# Reshaping a minibinder against ribosomal protein uL24

The target is uL24, a protein of the bacterial large ribosomal subunit. The site spans several of its strands and neighbouring loops, mixing hydrophobic side chains, charged groups and exposed backbone.

Target sequence: MSNMKLKKGDIVMVIAGKEKGKTAKIVRVLRDENRVLLDGLNLVKRHRRADRQGKKGQIVDLPQPLHASNVMIVDPKSGKPSRIKITRGKDGARERVAVKSGEKIK

Starting minibinder, 78 residues: NGMIYVFMNMFNQILERVKKKGFKNLSKEEKEYTLYQLEDLEQMSKENIKKYKKDKKLVKMYKKLIRKIRKLMKRVKQ

In silico complex, binder last:
Amino acid sequence: MSNMKLKKGDIVMVIAGKEKGKTAKIVRVLRDENRVLLDGLNLVKRHRRADRQGKKGQIVDLPQPLHASNVMIVDPKSGKPSRIKITRGKDGARERVAVKSGEKIK
Amino acid sequence: NGMIYVFMNMFNQILERVKKKGFKNLSKEEKEYTLYQLEDLEQMSKENIKKYKKDKKLVKMYKKLIRKIRKLMKRVKQ
């Protein structure tokens, strides 16, 4: 169940712990630790000033990652948490599908 | 498509946080972060309008959400 089928940009629901029931976007996947960083559910400590080269208005988070087992992908069809199934498309490409609805997850 | 309801819920989570704290009690950092969240949600909503342009009802729902997002952004900027 807790596996790295999750990607940056996925919308997930927290299913355990302090933030249970809340929905957030994944901003980073920590694959080696099987953990994810969620937008809006970790404390945002400060902004970096905009004069940094290559970045404007950066938010510097002090990460409080969650173990992937504590979140579930939100099924894009139903809007409810679902497991992810890996399937193969016509060209053999790996595809992620919400198990509950069969809807493809980009 | 259920993602519109997910986006509505995400908007409500932001709104409830701001209301509970009080608009006048938001620090500069909290305002900036709230605006980043709202801008991201607006962008995702616009992308879904393009993706589902043939579904008039769904497009109308995303447009209504975008209006709510923009209204809240204006309020936070004050």
């Amino acid at each position: 169940m807790s596996n790295m089928k999750l990607k940056k940009g996925d919308i997930v629901m927290v299913i355990a712990g302090k933030e249970k029931g809340k929905t957030a976007k994944i901003v980073r996947v920590l694959r080696d630790e099987n953990r994810v960083l969620l937008d809006g559910l970790n404390l945002v400590k400060r902004h970096r000033r905009a004069d940094r080269q290559g970045k404007k208005g950066q938010i510097v988070d002090l990460p409080q990652p969650l173990h992937a087992s504590n979140v579930m992908i939100v099924d894009p069809k139903s809007g409810k948490p679902s497991r992810i199934k890996i399937t193969r498309g016509k060209d053999g490409a790996r595809e992620r599908v919400a198990v509950k609805s069969g809807e493809k997850i980009k | 498509n259920g993602m519109i309801y997910v986006f509505m819920n995400m908007f409500n989570q932001i709104l409830e946080r701001v209301k509970k704290k009080g608009f006048k009690n938001l620090s500069k950092e909290e305002k900036e972060y709230t605006l980043y969240q709202l801008e991201d949600l607006e962008q995702m909503s616009k992308e879904n309008i393009k993706k589902y342009k043939k579904d008039k009802k769904l497009v109308k729902m995303y447009k209504k959400l975008i209006r709510k997002i923009r209204k809240l952004m204006k309020r936070v900027k004050q």

The binder meets the site with its first two helices. Each candidate makes one or two swaps in the current lead, initially the starting design, and is compared with it. Nothing here is measured in a lab: the structures are predicted, and each outcome reflects how a model rates the interface.

## 1. Tyr52His

Binder Tyr52, on helix 2, has no steady contact with the target. With histidine there, the candidate scores about the same as the current lead, and the swap is not kept. His52 finds no partner either, which probably explains the indifference.

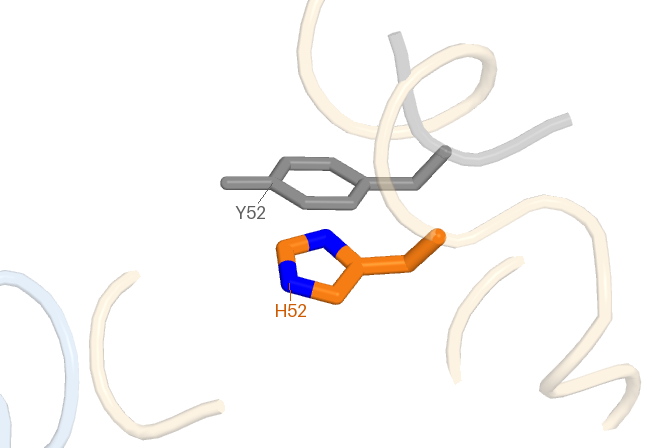
Tyr52His is shown with the old side chain in gray and the new one in orange; target residues, blue in these close-ups, are too distant to appear here. Each close-up shows one of several predicted models, with close polar atoms joined by dashes; the discussion ignores those that don't recur across predictions.

## 2. Met3His and Gln13Asp

Both swaps fall on helix 1. Binder Met3 rests against target Pro76 and shares a backbone hydrogen bond with it, while Gln13 lies against target Lys22 and hydrogen-bonds to the backbone of Thr23. The pair scores below the current lead and is dropped. The binder can no longer be placed with confidence, and neither swap can be singled out as the cause.

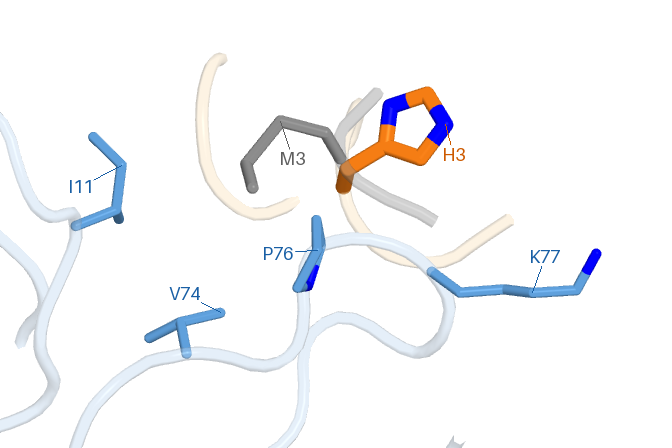
Met3His is shown with target Ile11, Val74, Pro76 and Lys77.

## 3. Val18Ala and Tyr52His

Tyr52His returns alongside a smaller side chain at binder Val18 on helix 1. Neither original residue has a steady target partner. The result is level with the current lead, which stays. Neither replacement engages the target, so both positions seem peripheral to the interface.

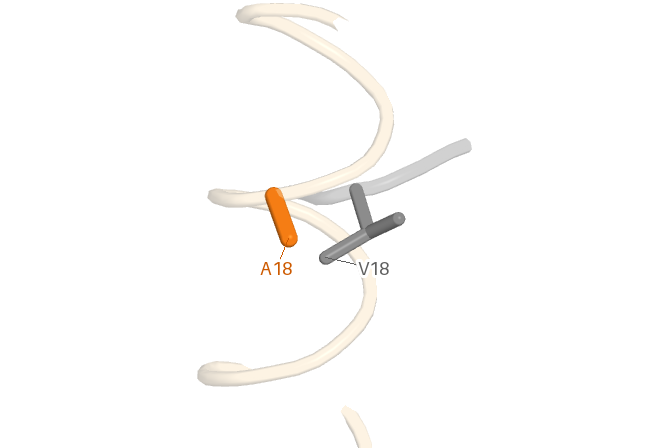
Val18Ala is shown, with no target residue near enough to draw.

## 4. Met10Tyr

On helix 1, binder Met10 nestles against target Ile11, Thr23 and Ala24. Tyrosine scores below the current lead and is discarded. No reliable pose emerges, but a plausible reading is that a rigid ring with a polar tip fits this patch less readily than flexible methionine.

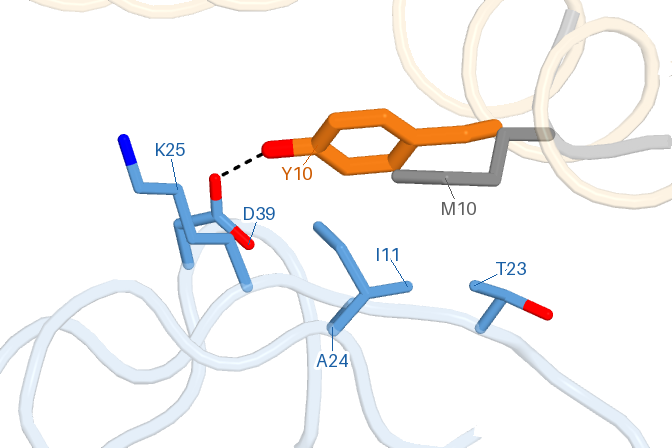
Met10Tyr appears beside target Ile11, Thr23, Ala24, Lys25 and Asp39.

## 5. Asp40His

Binder Asp40, on helix 2, has mixed surroundings: it forms a salt bridge with target Lys25 but sits near the like charge of target Asp39. The histidine candidate comes in below the current lead, so aspartate stays. Its placement is uncertain, though losing the salt bridge may cost more than relieving the repulsion returns.

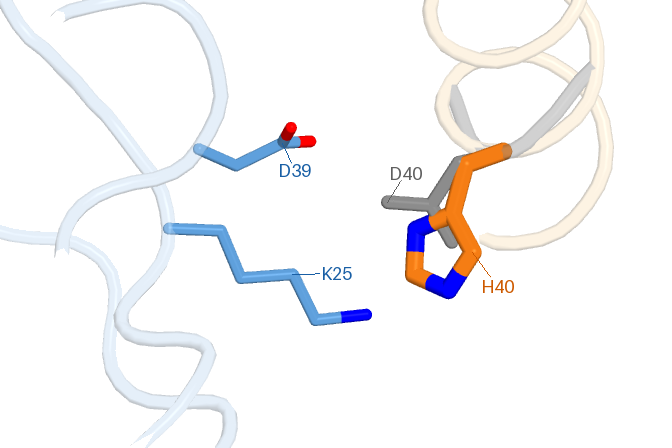
Asp40His is overlaid on the earlier design's pose, with target Lys25 and Asp39.

## 6. Gln13Tyr

This swap alters only binder Gln13, the partner of target Lys22 and the Thr23 backbone. It scores below the current lead and is set aside. There is no dependable pose to inspect, but tyrosine probably cannot put a hydrogen-bonding group where the glutamine amide sits.

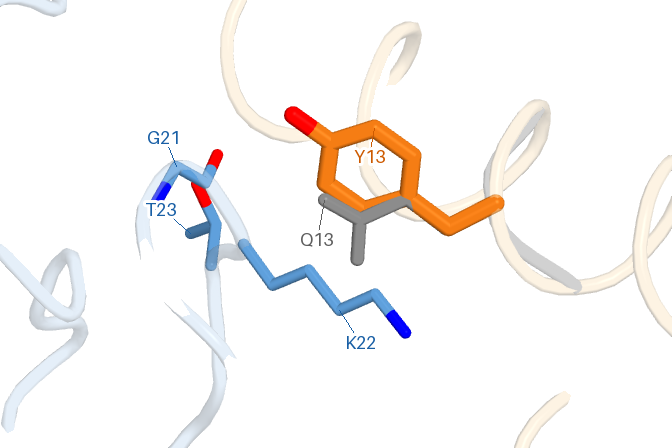
Gln13Tyr is overlaid on the earlier design's pose, with target Gly21, Lys22 and Thr23.

## 7. Asp40Tyr

Tyrosine now replaces binder Asp40, the residue paired with target Lys25 and close to target Asp39. The candidate falls below the current lead and is not kept. Again the binder has no trustworthy placement. Two different rings have now fared poorly here, suggesting that the position favors a negative charge, a small side chain, or both.

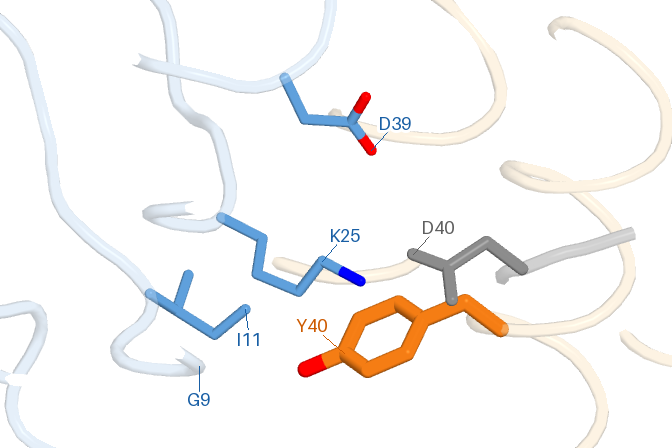
Asp40Tyr is shown with target Gly9, Ile11, Lys25 and Asp39.

## 8. Glu29Ile and Tyr36Leu

On helix 2, binder Glu29 leans on target Arg46, and binder Tyr36 on target Ile59. Making both aliphatic leaves the candidate about even with the current lead, and neither swap is carried forward.

Ile29 now meets target Arg48, while Leu36 has no lasting contact. Elsewhere, binder Met3 picks up target Ile11, and binder Glu30 hydrogen-bonds to the backbone of target Asp61. The gains and losses may simply cancel.

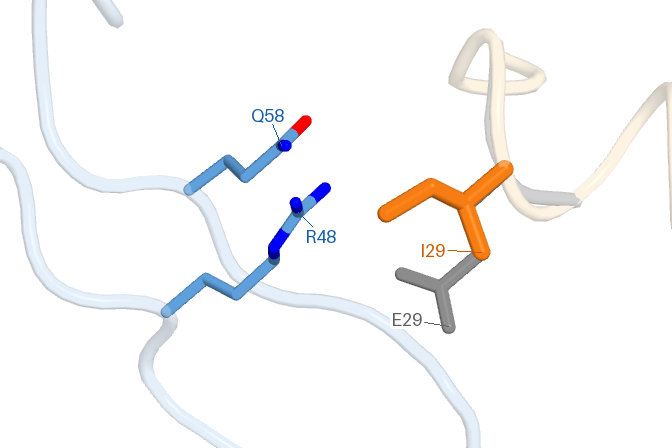
Glu29Ile is shown with target Arg48 and Gln58, the old binder superposed on the new pose.

## 9. Tyr36Arg

Binder Tyr36, whose side chain lies against target Ile59, becomes arginine. This candidate scores above the current lead and takes its place.

Arg36 forms a salt bridge with target Asp39. That is the likely source of the gain, and a positive charge here may also ease the repulsion between Asp39 and binder Asp40. The improvement comes even though binder Met44 loses contact with target Lys25 and binder Lys21 ends up near the like charge of target Lys45.

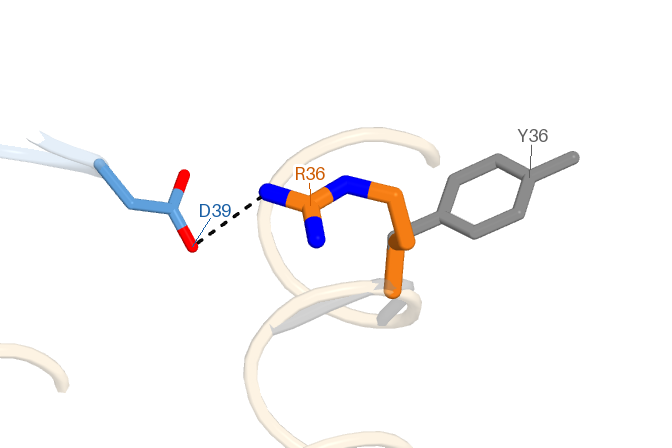
Tyr36Arg is shown with target Asp39, the old binder superposed on the new pose.

## 10. Arg17Leu

Binder Arg17, on helix 1, only grazes target Gly40. Leucine makes no appreciable difference against the current lead and is not adopted.

Leu17 settles against target Asn42 and Leu43. Binder Lys21 moves away from target Lys45 and onto Leu43, and binder Glu30 meets target Leu43 and Val44. However, binder Tyr33 loses its hydrogen bond and packing with target Gly40, so one set of contacts seems to be traded for another.

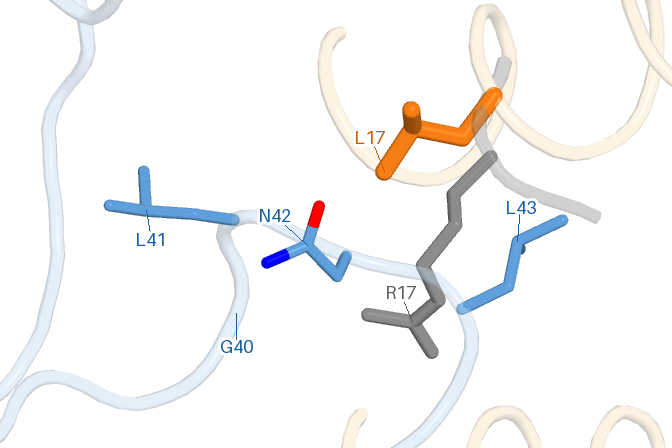
Arg17Leu appears with target Gly40, Leu41, Asn42 and Leu43.

## 11. Thr34Ile

Binder Thr34 sits on helix 2 without a steady target partner. With isoleucine, the design scores above the current lead, and the swap is carried forward with Arg36. Ile34 does not engage the target either, so its contacts do not explain the gain. Isoleucine is more hydrophobic and better suited to a helix than threonine, and it might steady the binder's own fold.

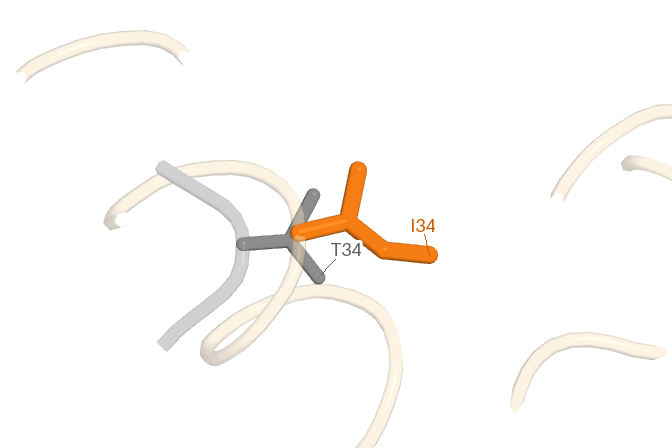
Thr34Ile is shown, with no target residue within drawing distance.

## 12. Tyr33Leu

In the current lead, binder Tyr33 on helix 2 hydrogen-bonds to target Asp39 and the Gly40 backbone, and lies against Gly40 and Leu43. Leucine scores below that design, so tyrosine remains.

Leu33 merely brushes target Asp39. Binder Gln37 gains a hydrogen bond to the Asp39 backbone, but a salt bridge between binder Glu30 and target Lys45 disappears. Leucine has neither the reach nor the hydroxyl of tyrosine, which likely accounts for the drop.

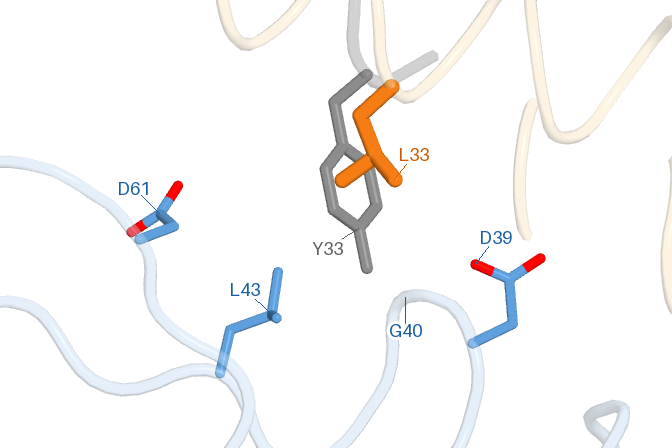
Tyr33Leu is shown with target Asp39, Gly40, Leu43 and Asp61.

## 13. Val6Thr

Binder Val6, on helix 1, touches target Val74 and Gly79. Threonine scores on a par with the current lead, and valine is retained. Thr6 contacts target Thr23 and Val74 and hydrogen-bonds to the Gly79 backbone. The two side chains have similar shapes, and the new bond may only repay the cost of taking a hydroxyl out of water.

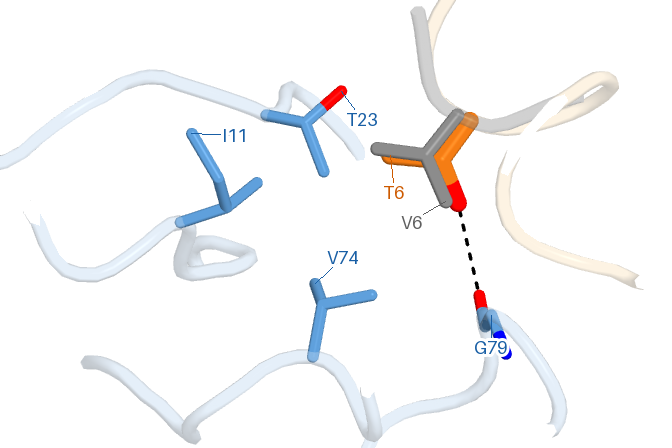
Val6Thr appears with target Ile11, Thr23, Val74 and Gly79.

## 14. Met10Leu and Met44Glu

Binder Met10 covers target Ile11, Thr23 and Ala24, while binder Met44, on helix 2, contacts target Ile11 and Lys25 in the current lead. Swapping both puts the candidate far below that lead, and it is discarded.

No convincing pose is predicted. Branched leucine may fit the patch poorly, and glutamate may bring a charge too close to hydrophobic Ile11, but the two effects cannot be separated.

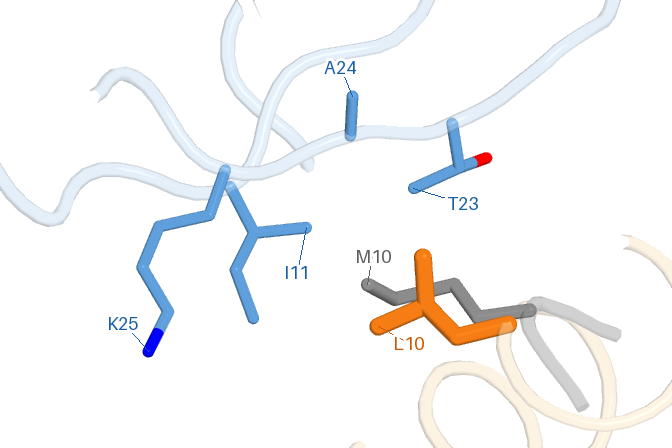
Met10Leu is shown with target Ile11, Thr23, Ala24 and Lys25.

## 15. Arg36His

Histidine takes the place of binder Arg36, the salt-bridge partner of target Asp39. The candidate scores far below the current lead, so arginine stays. His36 makes no stable contact with the target. Being shorter and mostly neutral, it probably cannot pair with Asp39, a bridge that tyrosine and leucine cannot supply either.

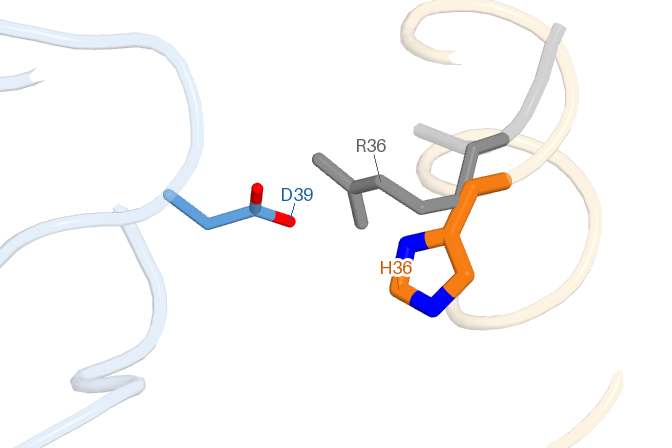
Arg36His appears with target Asp39.

## 16. Tyr33Thr

A small polar residue replaces binder Tyr33, which engages target Asp39, Gly40 and Leu43. The result lands below the current lead and is not kept. Thr33 has no steady hold on the target, and a new hydrogen bond from binder Gln37 to target Asp39 does not make up the difference. Taken with leucine, this suggests that the position needs a hydroxyl held out at the end of a long ring system like tyrosine's.

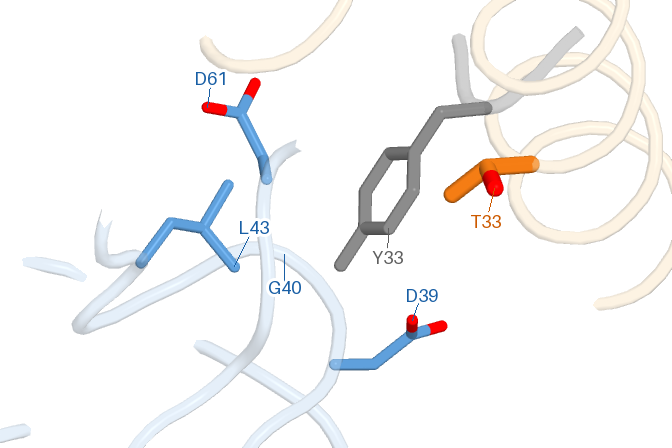
Tyr33Thr is shown with target Asp39, Gly40, Leu43 and Asp61.

## 17. Gln13Leu

Binder Gln13, which rests on target Lys22 and bonds to the Thr23 backbone, becomes a nonpolar residue of similar size. This candidate scores far below the current lead and is dropped.

Leu13 keeps the Lys22 contact but cannot make the hydrogen bond. Binder Val6 gains contact with target Thr23, while target Lys45 loses both its salt bridge to binder Glu30 and its proximity to binder Lys21. Together with the tyrosine and aspartate candidates, this points to the glutamine amide as the feature that probably matters.

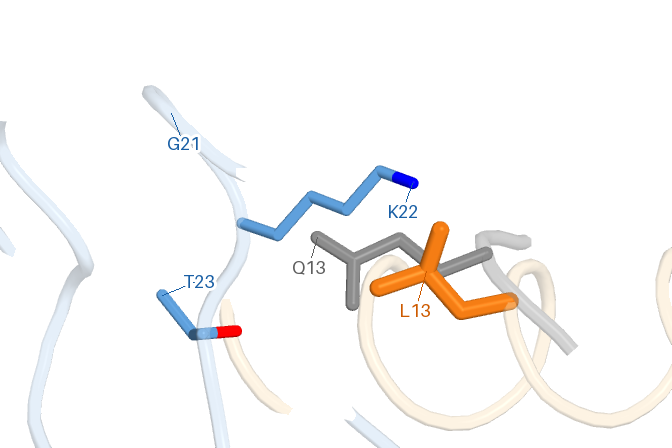
Gln13Leu appears with target Gly21, Lys22 and Thr23.

## 18. Val6Ala and Asn9Lys

On helix 1, binder Val6 sits against target Val74 and Gly79, and binder Asn9 just skims target Thr23. The double swap scores above the current lead and replaces it.

Ala6 makes only light contact with target Ile11, Thr23 and Val74, while Lys9 hydrogen-bonds to the backbone of target Gly21. Binder Asn1, Gly2 and Met3 gain hydrogen bonds to the backbone of target Pro76, with Met3 recovering a bond seen in the starting design. Alanine may let the helix tip settle closer while lysine adds reach, but neither swap is tested alone, so the credit belongs to the pair.

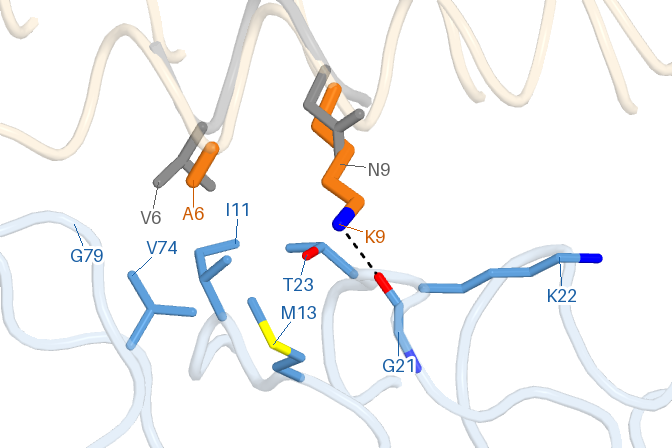
Val6Ala and Asn9Lys are shown with target Ile11, Met13, Gly21, Lys22, Thr23, Val74 and Gly79.

## The final design

The best design is candidate 18, carrying Val6Ala, Asn9Lys, Thr34Ile and Tyr36Arg. It scores far above the starting design, and its interface is predicted with confidence.

Final sequence: NGMIYAFMKMFNQILERVKKKGFKNLSKEEKEYILRQLEDLEQMSKENIKKYKKDKKLVKMYKKLIRKIRKLMKRVKQ

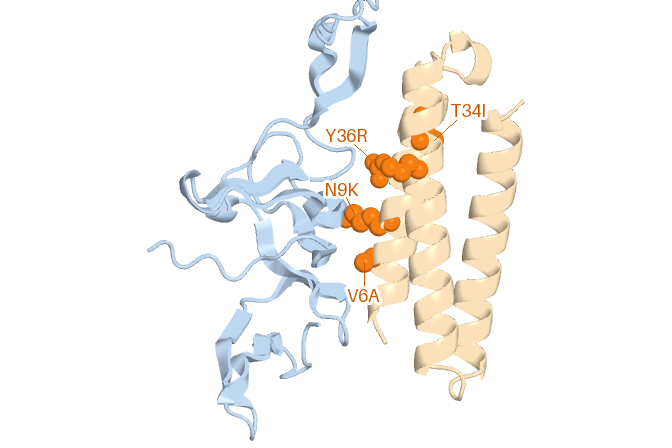
The final complex is shown with the target in pale blue, the binder in pale orange and the side chains that differ from the start as orange spheres.

## What uL24 wants from a binder

Along helix 1, the predictions favor hydrophobic packing flanked by hydrogen bonds to the target's backbone. Binder Met3, Phe7 and Met10 gather around target Ile11, joined by Met44 from helix 2. On one side, the binder's first three residues bond to the target loop at Pro76 and Lys77. On the other, binder Gln13 bonds to target Thr23. A small residue at binder position 6 is favored in combination with lysine at 9.

Along helix 2, they favor matched polar groups: binder Tyr33 reaching target Asp39 and Gly40, Arg36 pairing with target Asp39, and Asp40 pairing with target Lys25. Binder Glu30 adds a salt bridge to target Lys45, though no swap tests it directly. Isoleucine is preferred to threonine at binder position 34, perhaps for the sake of the fold.

The predictions argue against rings at binder positions 10 and 40, shorter side chains in place of Tyr33 or Arg36, replacing Gln13, and combining Met10Leu with Met44Glu. Extra contacts alone, as with Leu17 or Thr6, bring no predicted gain in binding.